# A nanobody against a PTS EIIB type-2 domain

The nanobody covers a largely hydrophobic surface, formed by helices and adjoining loops and edged with charged side chains, on a PTS EIIB type-2 domain-containing protein from the Terrabacteria group. All structures and outcomes here are computed predictions, untested by experiment.

Target: MKKVIVACGGAVATSTVAANKIRELAKREGIPVEVSQCRVNELESKKDGIDLIVTTAKVKKDYGVPVVHGVAFISGVNMEATEQKILDVLKK

Starting nanobody: QVQLVESGGGLVQAGGSLRLSCAASGRTSSILVMGWFRQAPGKERESVAAISWRLGITHYADSVKGRFTISRDNSKNTVYLQMNSLKPEDTAVYYCVAIEPSGDYEGDYIDYWGQGTQVTVSS

Folding the sequences together gives this model.
């Protein structure tokens, strides 16, 4: 089971949209995932055991875990490209 | 800075329809996205539908596609959620949400939430 954490800055609505879309994507692809949410400032303490970080705020820090920027889930633009980046990580 | 007022909730029979409205007021010029979330008893909040303010791009949860339609009226700073073919599992408190860029933190956002309106679908 792959573990994904979705992190927002000040707007939990953004990470909630992204998390729901990731669960739907994984279900469509038949990939078992566990999706959780946190704030960006919690990522360093929560990253252990995480296979993918998706952010809805700009981050510059290297967490040692693949990071995908989830702005497409907010804007609606480039959704397919963003979803493919996520799948590339979840499928190895 | 942004106030959101929902209306249109209520009790409806399964198979019926409701139309939710959300009027935005205050400093609305920076809104990027408006949408609807819902929370059923004992469940986490989930996104339902959203519309980008400038481009009009919509997206929906899989569970509501084909049944719900989000739309906007820019002249009234209002979004609508037309809910058709309602099912008991659509029973929830529905929240209007607006998202704008953060003025304080580059690459971040601020969200605003309404107080919620109850939708109850009886069988």
């Amino acid at each position: 089971m792959k573990k994904v954490i979705v992190a927002c800055g000040g707007a939990v609505a953004t990470s909630t949209v992204a998390a729901n879309k990731i669960r739907e994507l994984a279900k469509r692809e038949g990939i078992p995932v566990e999706v959780s949410q946190c704030r960006v400032n919690e990522l360093e303490s929560k990253k252990d055991g995480i296979d993918l970080i998706v952010t809805t705020a700009k981050v510059k820090k290297d967490y040692g875990v693949p990071v995908v920027h989830g702005v497409a889930f907010i804007s609606g633009v480039n959704m397919e490209a963003t979803e493919q980046k996520i799948l590339d990580v979840l499928k190895k | 800075q942004v106030q959101l007022v929902e209306s249109g909730g209520g009790l409806v029979q399964a198979g019926g329809s409701l139309r939710l409205s959300c009027a935005a007021s205050g400093r609305t010029s920076s809104i990027l996205v408006m949408g609807w979330f819902r929370q059923a008893p004992g469940k986490e909040r989930e996104s339902v539908a959203a519309i980008s303010w400038r481009l009009g791009i919509t997206h929906y949860a899989d569970s509501v596609k084909g049944r719900f339609t989000i739309s906007r009226d820019n002249s009234k700073n209002t979004v609508y959620l037309q809910m058709n073919s309602l099912k008991p599992e659509d029973t929830a408190v529905y929240y209007c949400v607006a998202i704008e860029p953060s003025g304080d933190y580059e690459g971040d956002y601020i969200d605003y939430w309404g107080q919620g309106t109850q939708v109850t679908v009886s069988s």

Numbering is sequential along each chain, rather than by an antibody scheme. Each variant is made from, and compared with, the best design so far, called the working design.

## Ile57 to Leu, Gly107 to Asp, Asp111 to Thr

This variant is predicted to bind far worse, with no reliable pose. In CDR3, Gly107 had a backbone hydrogen bond with target Lys58, and Asp111 bonded to the backbone of target Val12 and Ala13. Disturbing either could be costly, but the changes cannot be separated.

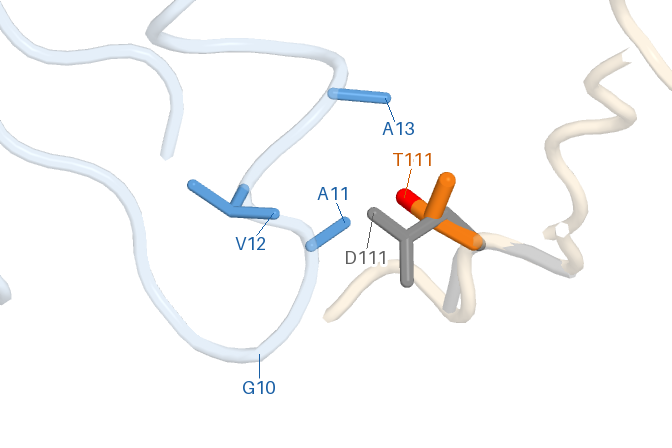
Asp111 to Thr, overlaid on the earlier pose near target Val12 and Ala13, with the old side chain gray, the new one orange and target residues blue. These views use one predicted model apiece and draw its polar contacts as dashes; only those that persist from model to model count as bonds in the text.

## Ile57 to Gln

Alone, this CDR2 change is predicted to weaken binding greatly. Isoleucine grazes target Ser75, Gly76 and Val77; glutamine grazes only the first two. Such faint contacts do not explain so large a loss.

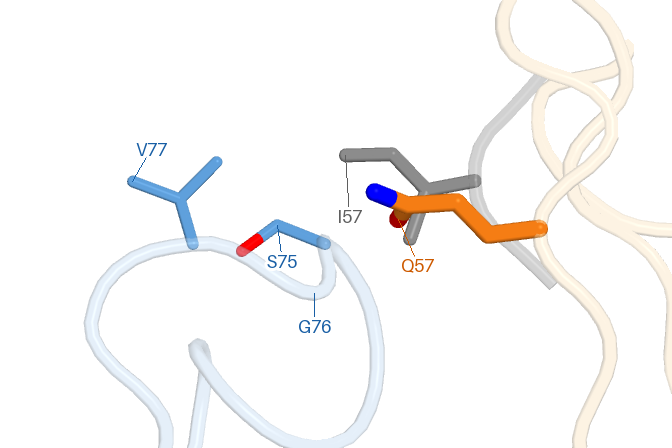
Ile57 to Gln beside target Ser75, Gly76 and Val77.

## Glu106 to Leu, Gly107 to Leu, Tyr109 to Leu

The modelled interface deteriorates severely, leaving no dependable pose. Leucine cannot reproduce Glu106's salt bridge with target Lys58. The same stretch of CDR3 also gives up a flexible glycine and the ring that lay against target Thr14.

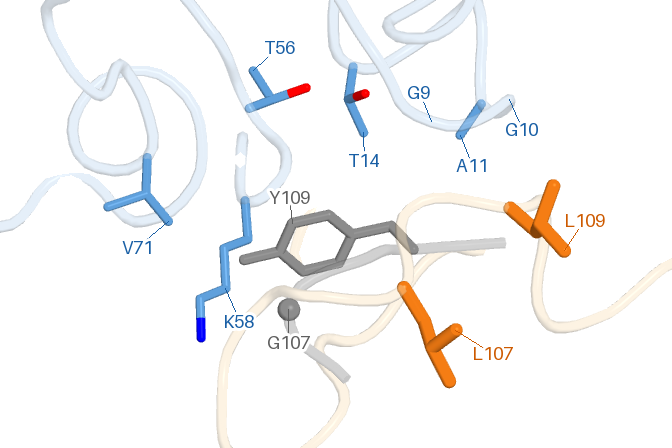
Tyr109 to Leu and Gly107 to Leu near target Thr14 and Lys58.

## Val33 to Trp

Predicted binding is improved. Valine in CDR1 reached only target Ile74, whereas tryptophan also meets target Val17, probably filling the space between these hydrophobic side chains. Binder Ser52 gains a hydrogen bond to the backbone of target Ser75. This becomes the working design.

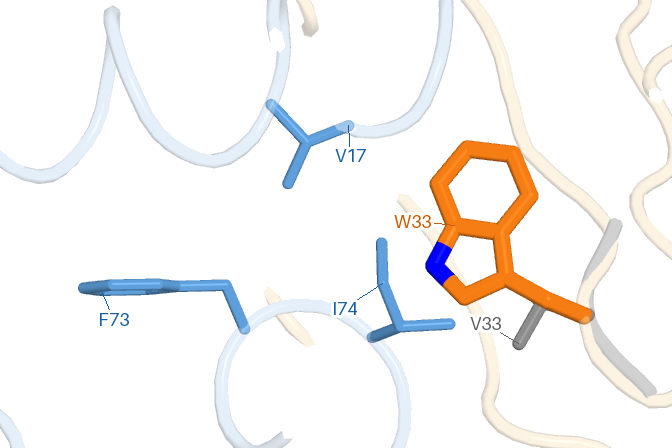
Val33 to Trp with target Val17, Phe73 and Ile74.

## Val97 to Leu

This change at the base of CDR3 is predicted to be very damaging. Leucine presses on target Ala13, which valine only brushed, and the pose shifts. Binder Trp33 and His59 gain contacts, but framework Phe37 and Ser47 leave target Val17, and Ser47 loses its backbone bond to target Asn20. The longer side chain seems to lever the framework away.

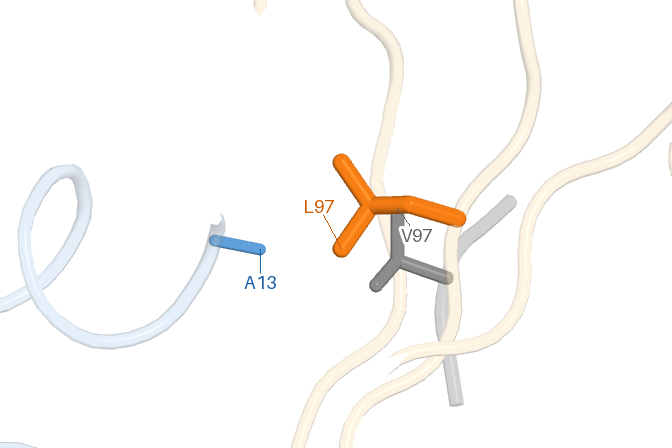
Val97 to Leu beside target Ala13.

## Trp33 to Ile, Leu55 to Phe, Tyr109 to Arg

Together these are predicted to bind much worse, and the pose is uncertain. Trp33 and Tyr109 both rested on target Ile74, while Leu55 skimmed target Val77. Removing both rings and bringing a charge to a nonpolar patch is a plausible cause.

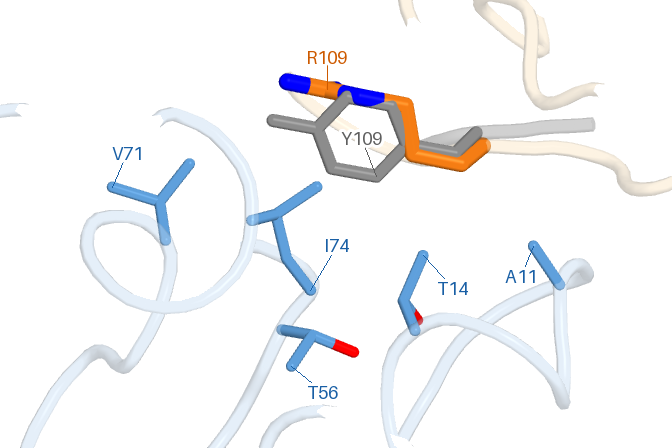
Tyr109 to Arg near target Thr14, Val71 and Ile74.

## Ser52 to Gly, Leu55 to Tyr, Tyr109 to Met

Predicted binding is reduced. Methionine keeps tyrosine's contacts with target Thr14 and Ile74 and adds a backbone bond with target Ala11, while the backbone bond to target Lys58 passes from Gly107 to Glu106. In CDR2, neither new residue holds a steady contact, so losing Ser52's hydrogen bond may contribute.

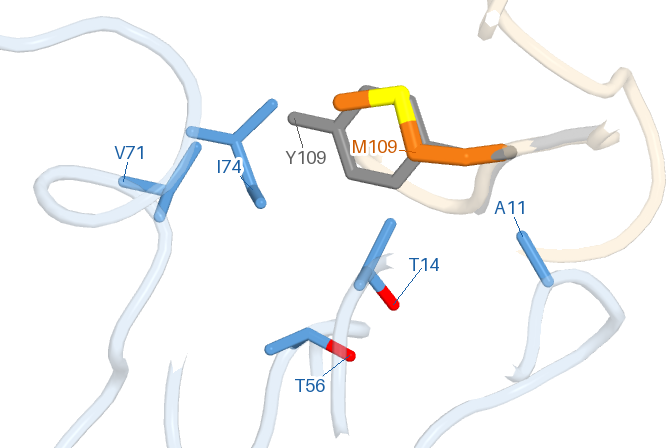
Tyr109 to Met with target Ala11, Thr14 and Ile74.

## Gly107 to Ser

This small addition is predicted to weaken binding sharply. Serine only brushes target Ala57 and Lys58, and the backbone bond with Lys58 disappears, as does Ser52's bond to target Ser75. Glycine may allow a loop shape that serine disfavors.

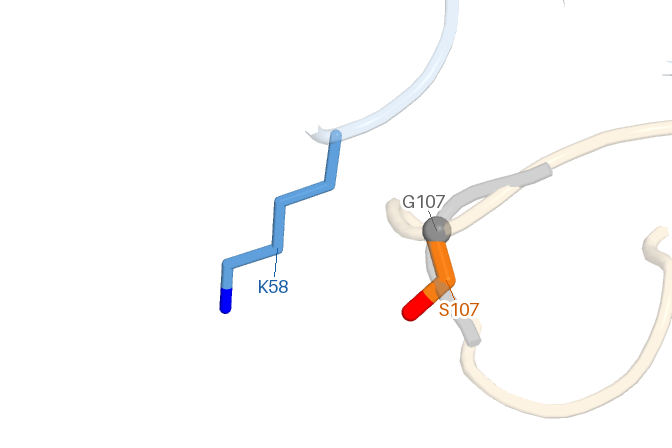
Gly107 to Ser beside target Lys58.

## Asp111 to Asn

The variant is predicted to bind far worse and cannot be placed with confidence. Aspartate bonded to the backbone of target Val12 and Ala13, at the start of a helix, where exposed NH groups suit a negative charge. Asparagine is similar in size but neutral, which suggests that the carboxylate matters.

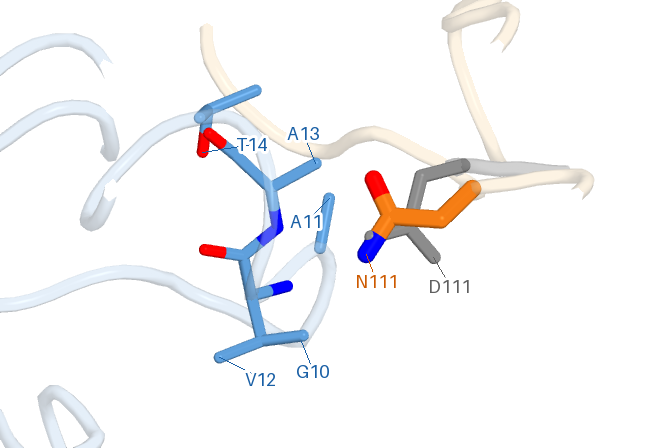
Asp111 to Asn near target Ala11, Val12, Ala13 and Thr14.

## Trp33 to Tyr, Asp108 to Ser, Ile110 to Pro

The combination is predicted to be highly damaging, with no trustworthy pose. It shrinks the ring at 33 and removes the aspartate that touched target Gly9 and bonded to the backbone of target Gly10. Ile110 hardly met target Ala11, but proline could distort the loop beside Asp111.

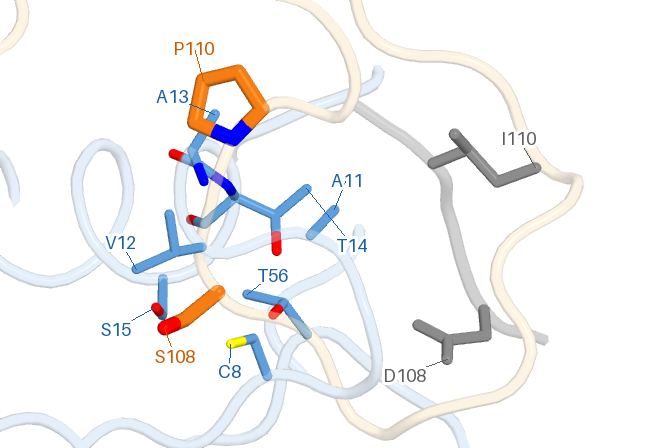
Asp108 to Ser and Ile110 to Pro, overlaid on the earlier pose near target Cys8, Ala11 and Thr14.

## Ile99 to Leu, Gly107 to Gln, Tyr109 to Phe

The modelled interface deteriorates. Leucine keeps target Thr14 but loses target Ala13, and glutamine lacks the backbone bond with target Lys58. Ser52's hydrogen bond also goes. Phenylalanine adds target Val71 to tyrosine's contacts and binder His59 reaches target Lys21, apparently without compensating.

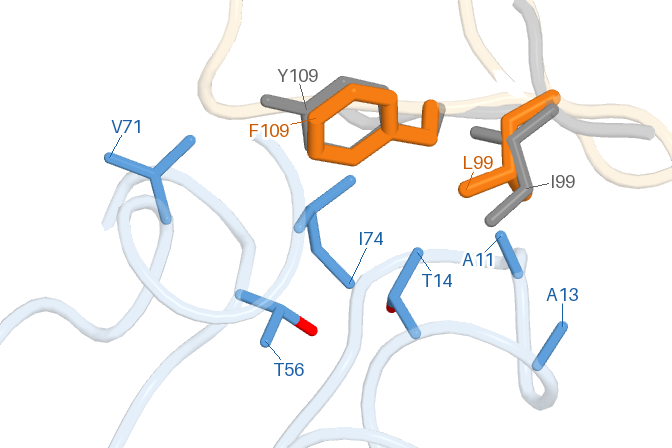
Tyr109 to Phe and Ile99 to Leu near target Ala13, Thr14, Val71 and Ile74.

## Ile57 to Val

Shortening this side chain is predicted to weaken binding. In the working design isoleucine sits against target Gly76; valine scarcely reaches it, and Ser52's bond to target Ser75 is lost. Isoleucine's nonpolar bulk may help seat CDR2.

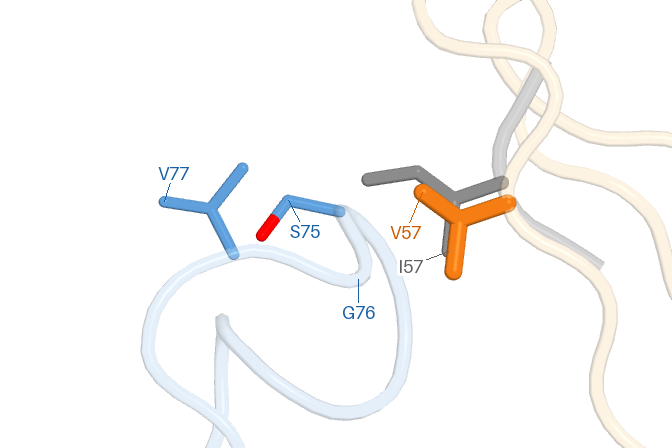
Ile57 to Val beside target Ser75, Gly76 and Val77.

## Leu32 to Glu, Ser52 to Phe, Tyr105 to Asn

This variant is predicted to bind better. Phenylalanine trades serine's hydrogen bond for broad contact with target Ile74, Ser75, Gly76 and Met79. Binder Leu55 replaces Ile57 against target Gly76, Ile99 gains target Ile74, and Tyr109 gains target Val71. Position 32 remains peripheral and 105 has no lasting contact, so Phe52 is the likeliest contributor. All three changes enter the working design.

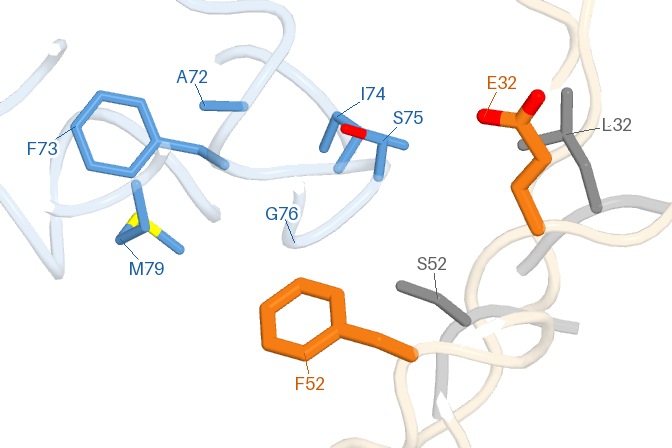
Ser52 to Phe and Leu32 to Glu near target Ile74, Ser75, Gly76 and Met79.

## Ile99 to Thr

Predicted binding is greatly reduced, and no convincing pose emerges. Isoleucine spanned target Ala13, Thr14 and Ile74. Threonine is also branched, but it is smaller and polar, probably a poor filler for this central hydrophobic space.

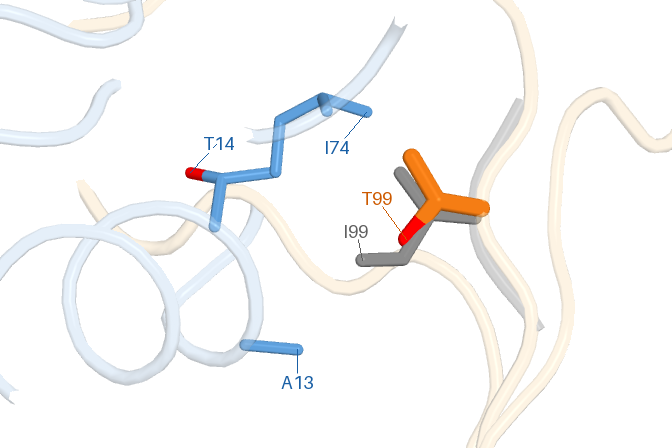
Ile99 to Thr, overlaid on the earlier pose near target Ala13, Thr14 and Ile74.

## Phe52 to Ser

With serine restored, the nanobody is predicted to bind worse. A hydrogen bond to the backbone of target Ile74 replaces the ring's broad contact, and Leu55 leaves target Gly76. This reversal isolates position 52 and supports a contribution from phenylalanine itself.

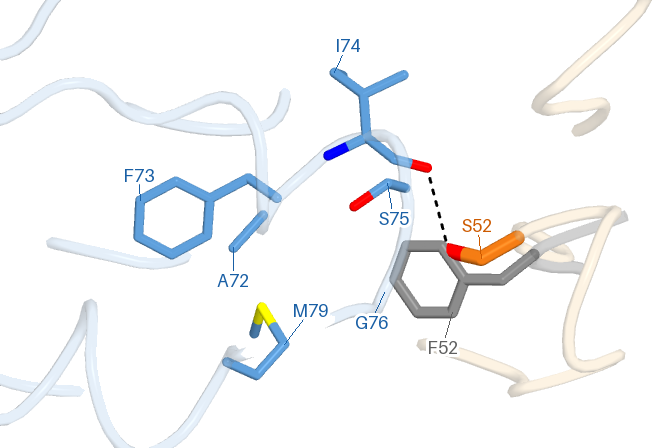
Phe52 to Ser near target Ile74, Ser75, Gly76 and Met79.

## Phe52 to Glu, Leu55 to Phe, Gly107 to Lys

These changes are predicted to weaken binding. Glutamate retains only target Ser75 of the ring's partners, Phe55 meets target Val77 instead of Gly76, and Ile99 loses target Ile74. Lys107 keeps the backbone bond with target Lys58, so that bond does not strictly require glycine. Lost hydrophobic cover at 52 is a reasonable suspect.

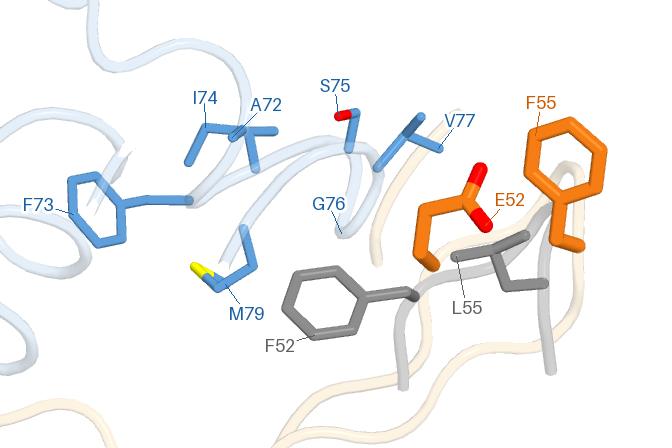
Phe52 to Glu and Leu55 to Phe near target Ile74, Ser75, Gly76 and Val77.

## The resulting design

The best design overall carries Leu32 to Glu, Val33 to Trp, Ser52 to Phe and Tyr105 to Asn. It is predicted to bind far better than the starting nanobody, with a confidently modelled interface.

Final nanobody: QVQLVESGGGLVQAGGSLRLSCAASGRTSSIEWMGWFRQAPGKERESVAAIFWRLGITHYADSVKGRFTISRDNSKNTVYLQMNSLKPEDTAVYYCVAIEPSGDNEGDYIDYWGQGTQVTVSS

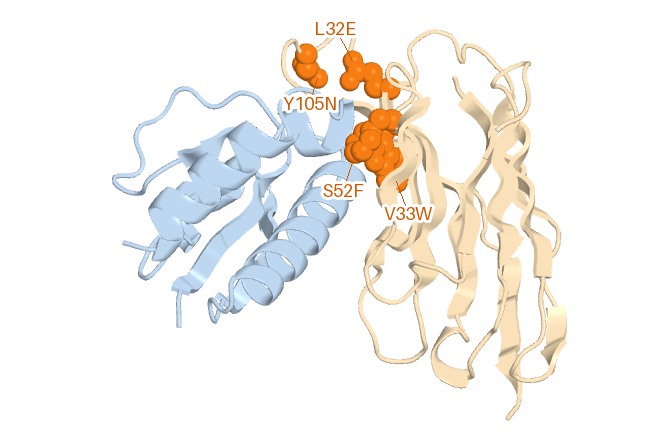
The final complex, with the target pale blue, the binder pale orange and side chains that differ from the start as orange spheres.

## What this target wants

The predictions favor hydrophobic cover around target Ile74: tryptophan at binder 33 reaching to target Val17, phenylalanine at 52 reaching to target Met79, and isoleucine at 99 bridging to target Ala13 and Thr14. Tyr109 completes this cluster, though it was never changed alone.

They also favor polar anchors on the target backbone, chiefly Asp111 at target Val12 and Ala13, and Gly107 at target Lys58. Asp108 bonds to target Gly10, but its separate importance is unresolved. Framework Phe37, Ser47, Tyr60 and Asp62, never varied, line the target helix from Ala13 to Arg28.

The changes to avoid, by these predictions, are neutralizing Asp111, putting small polar residues at 52 or 99, replacing Gly107 with serine, enlarging Val97, and making Ile57 shorter or more polar.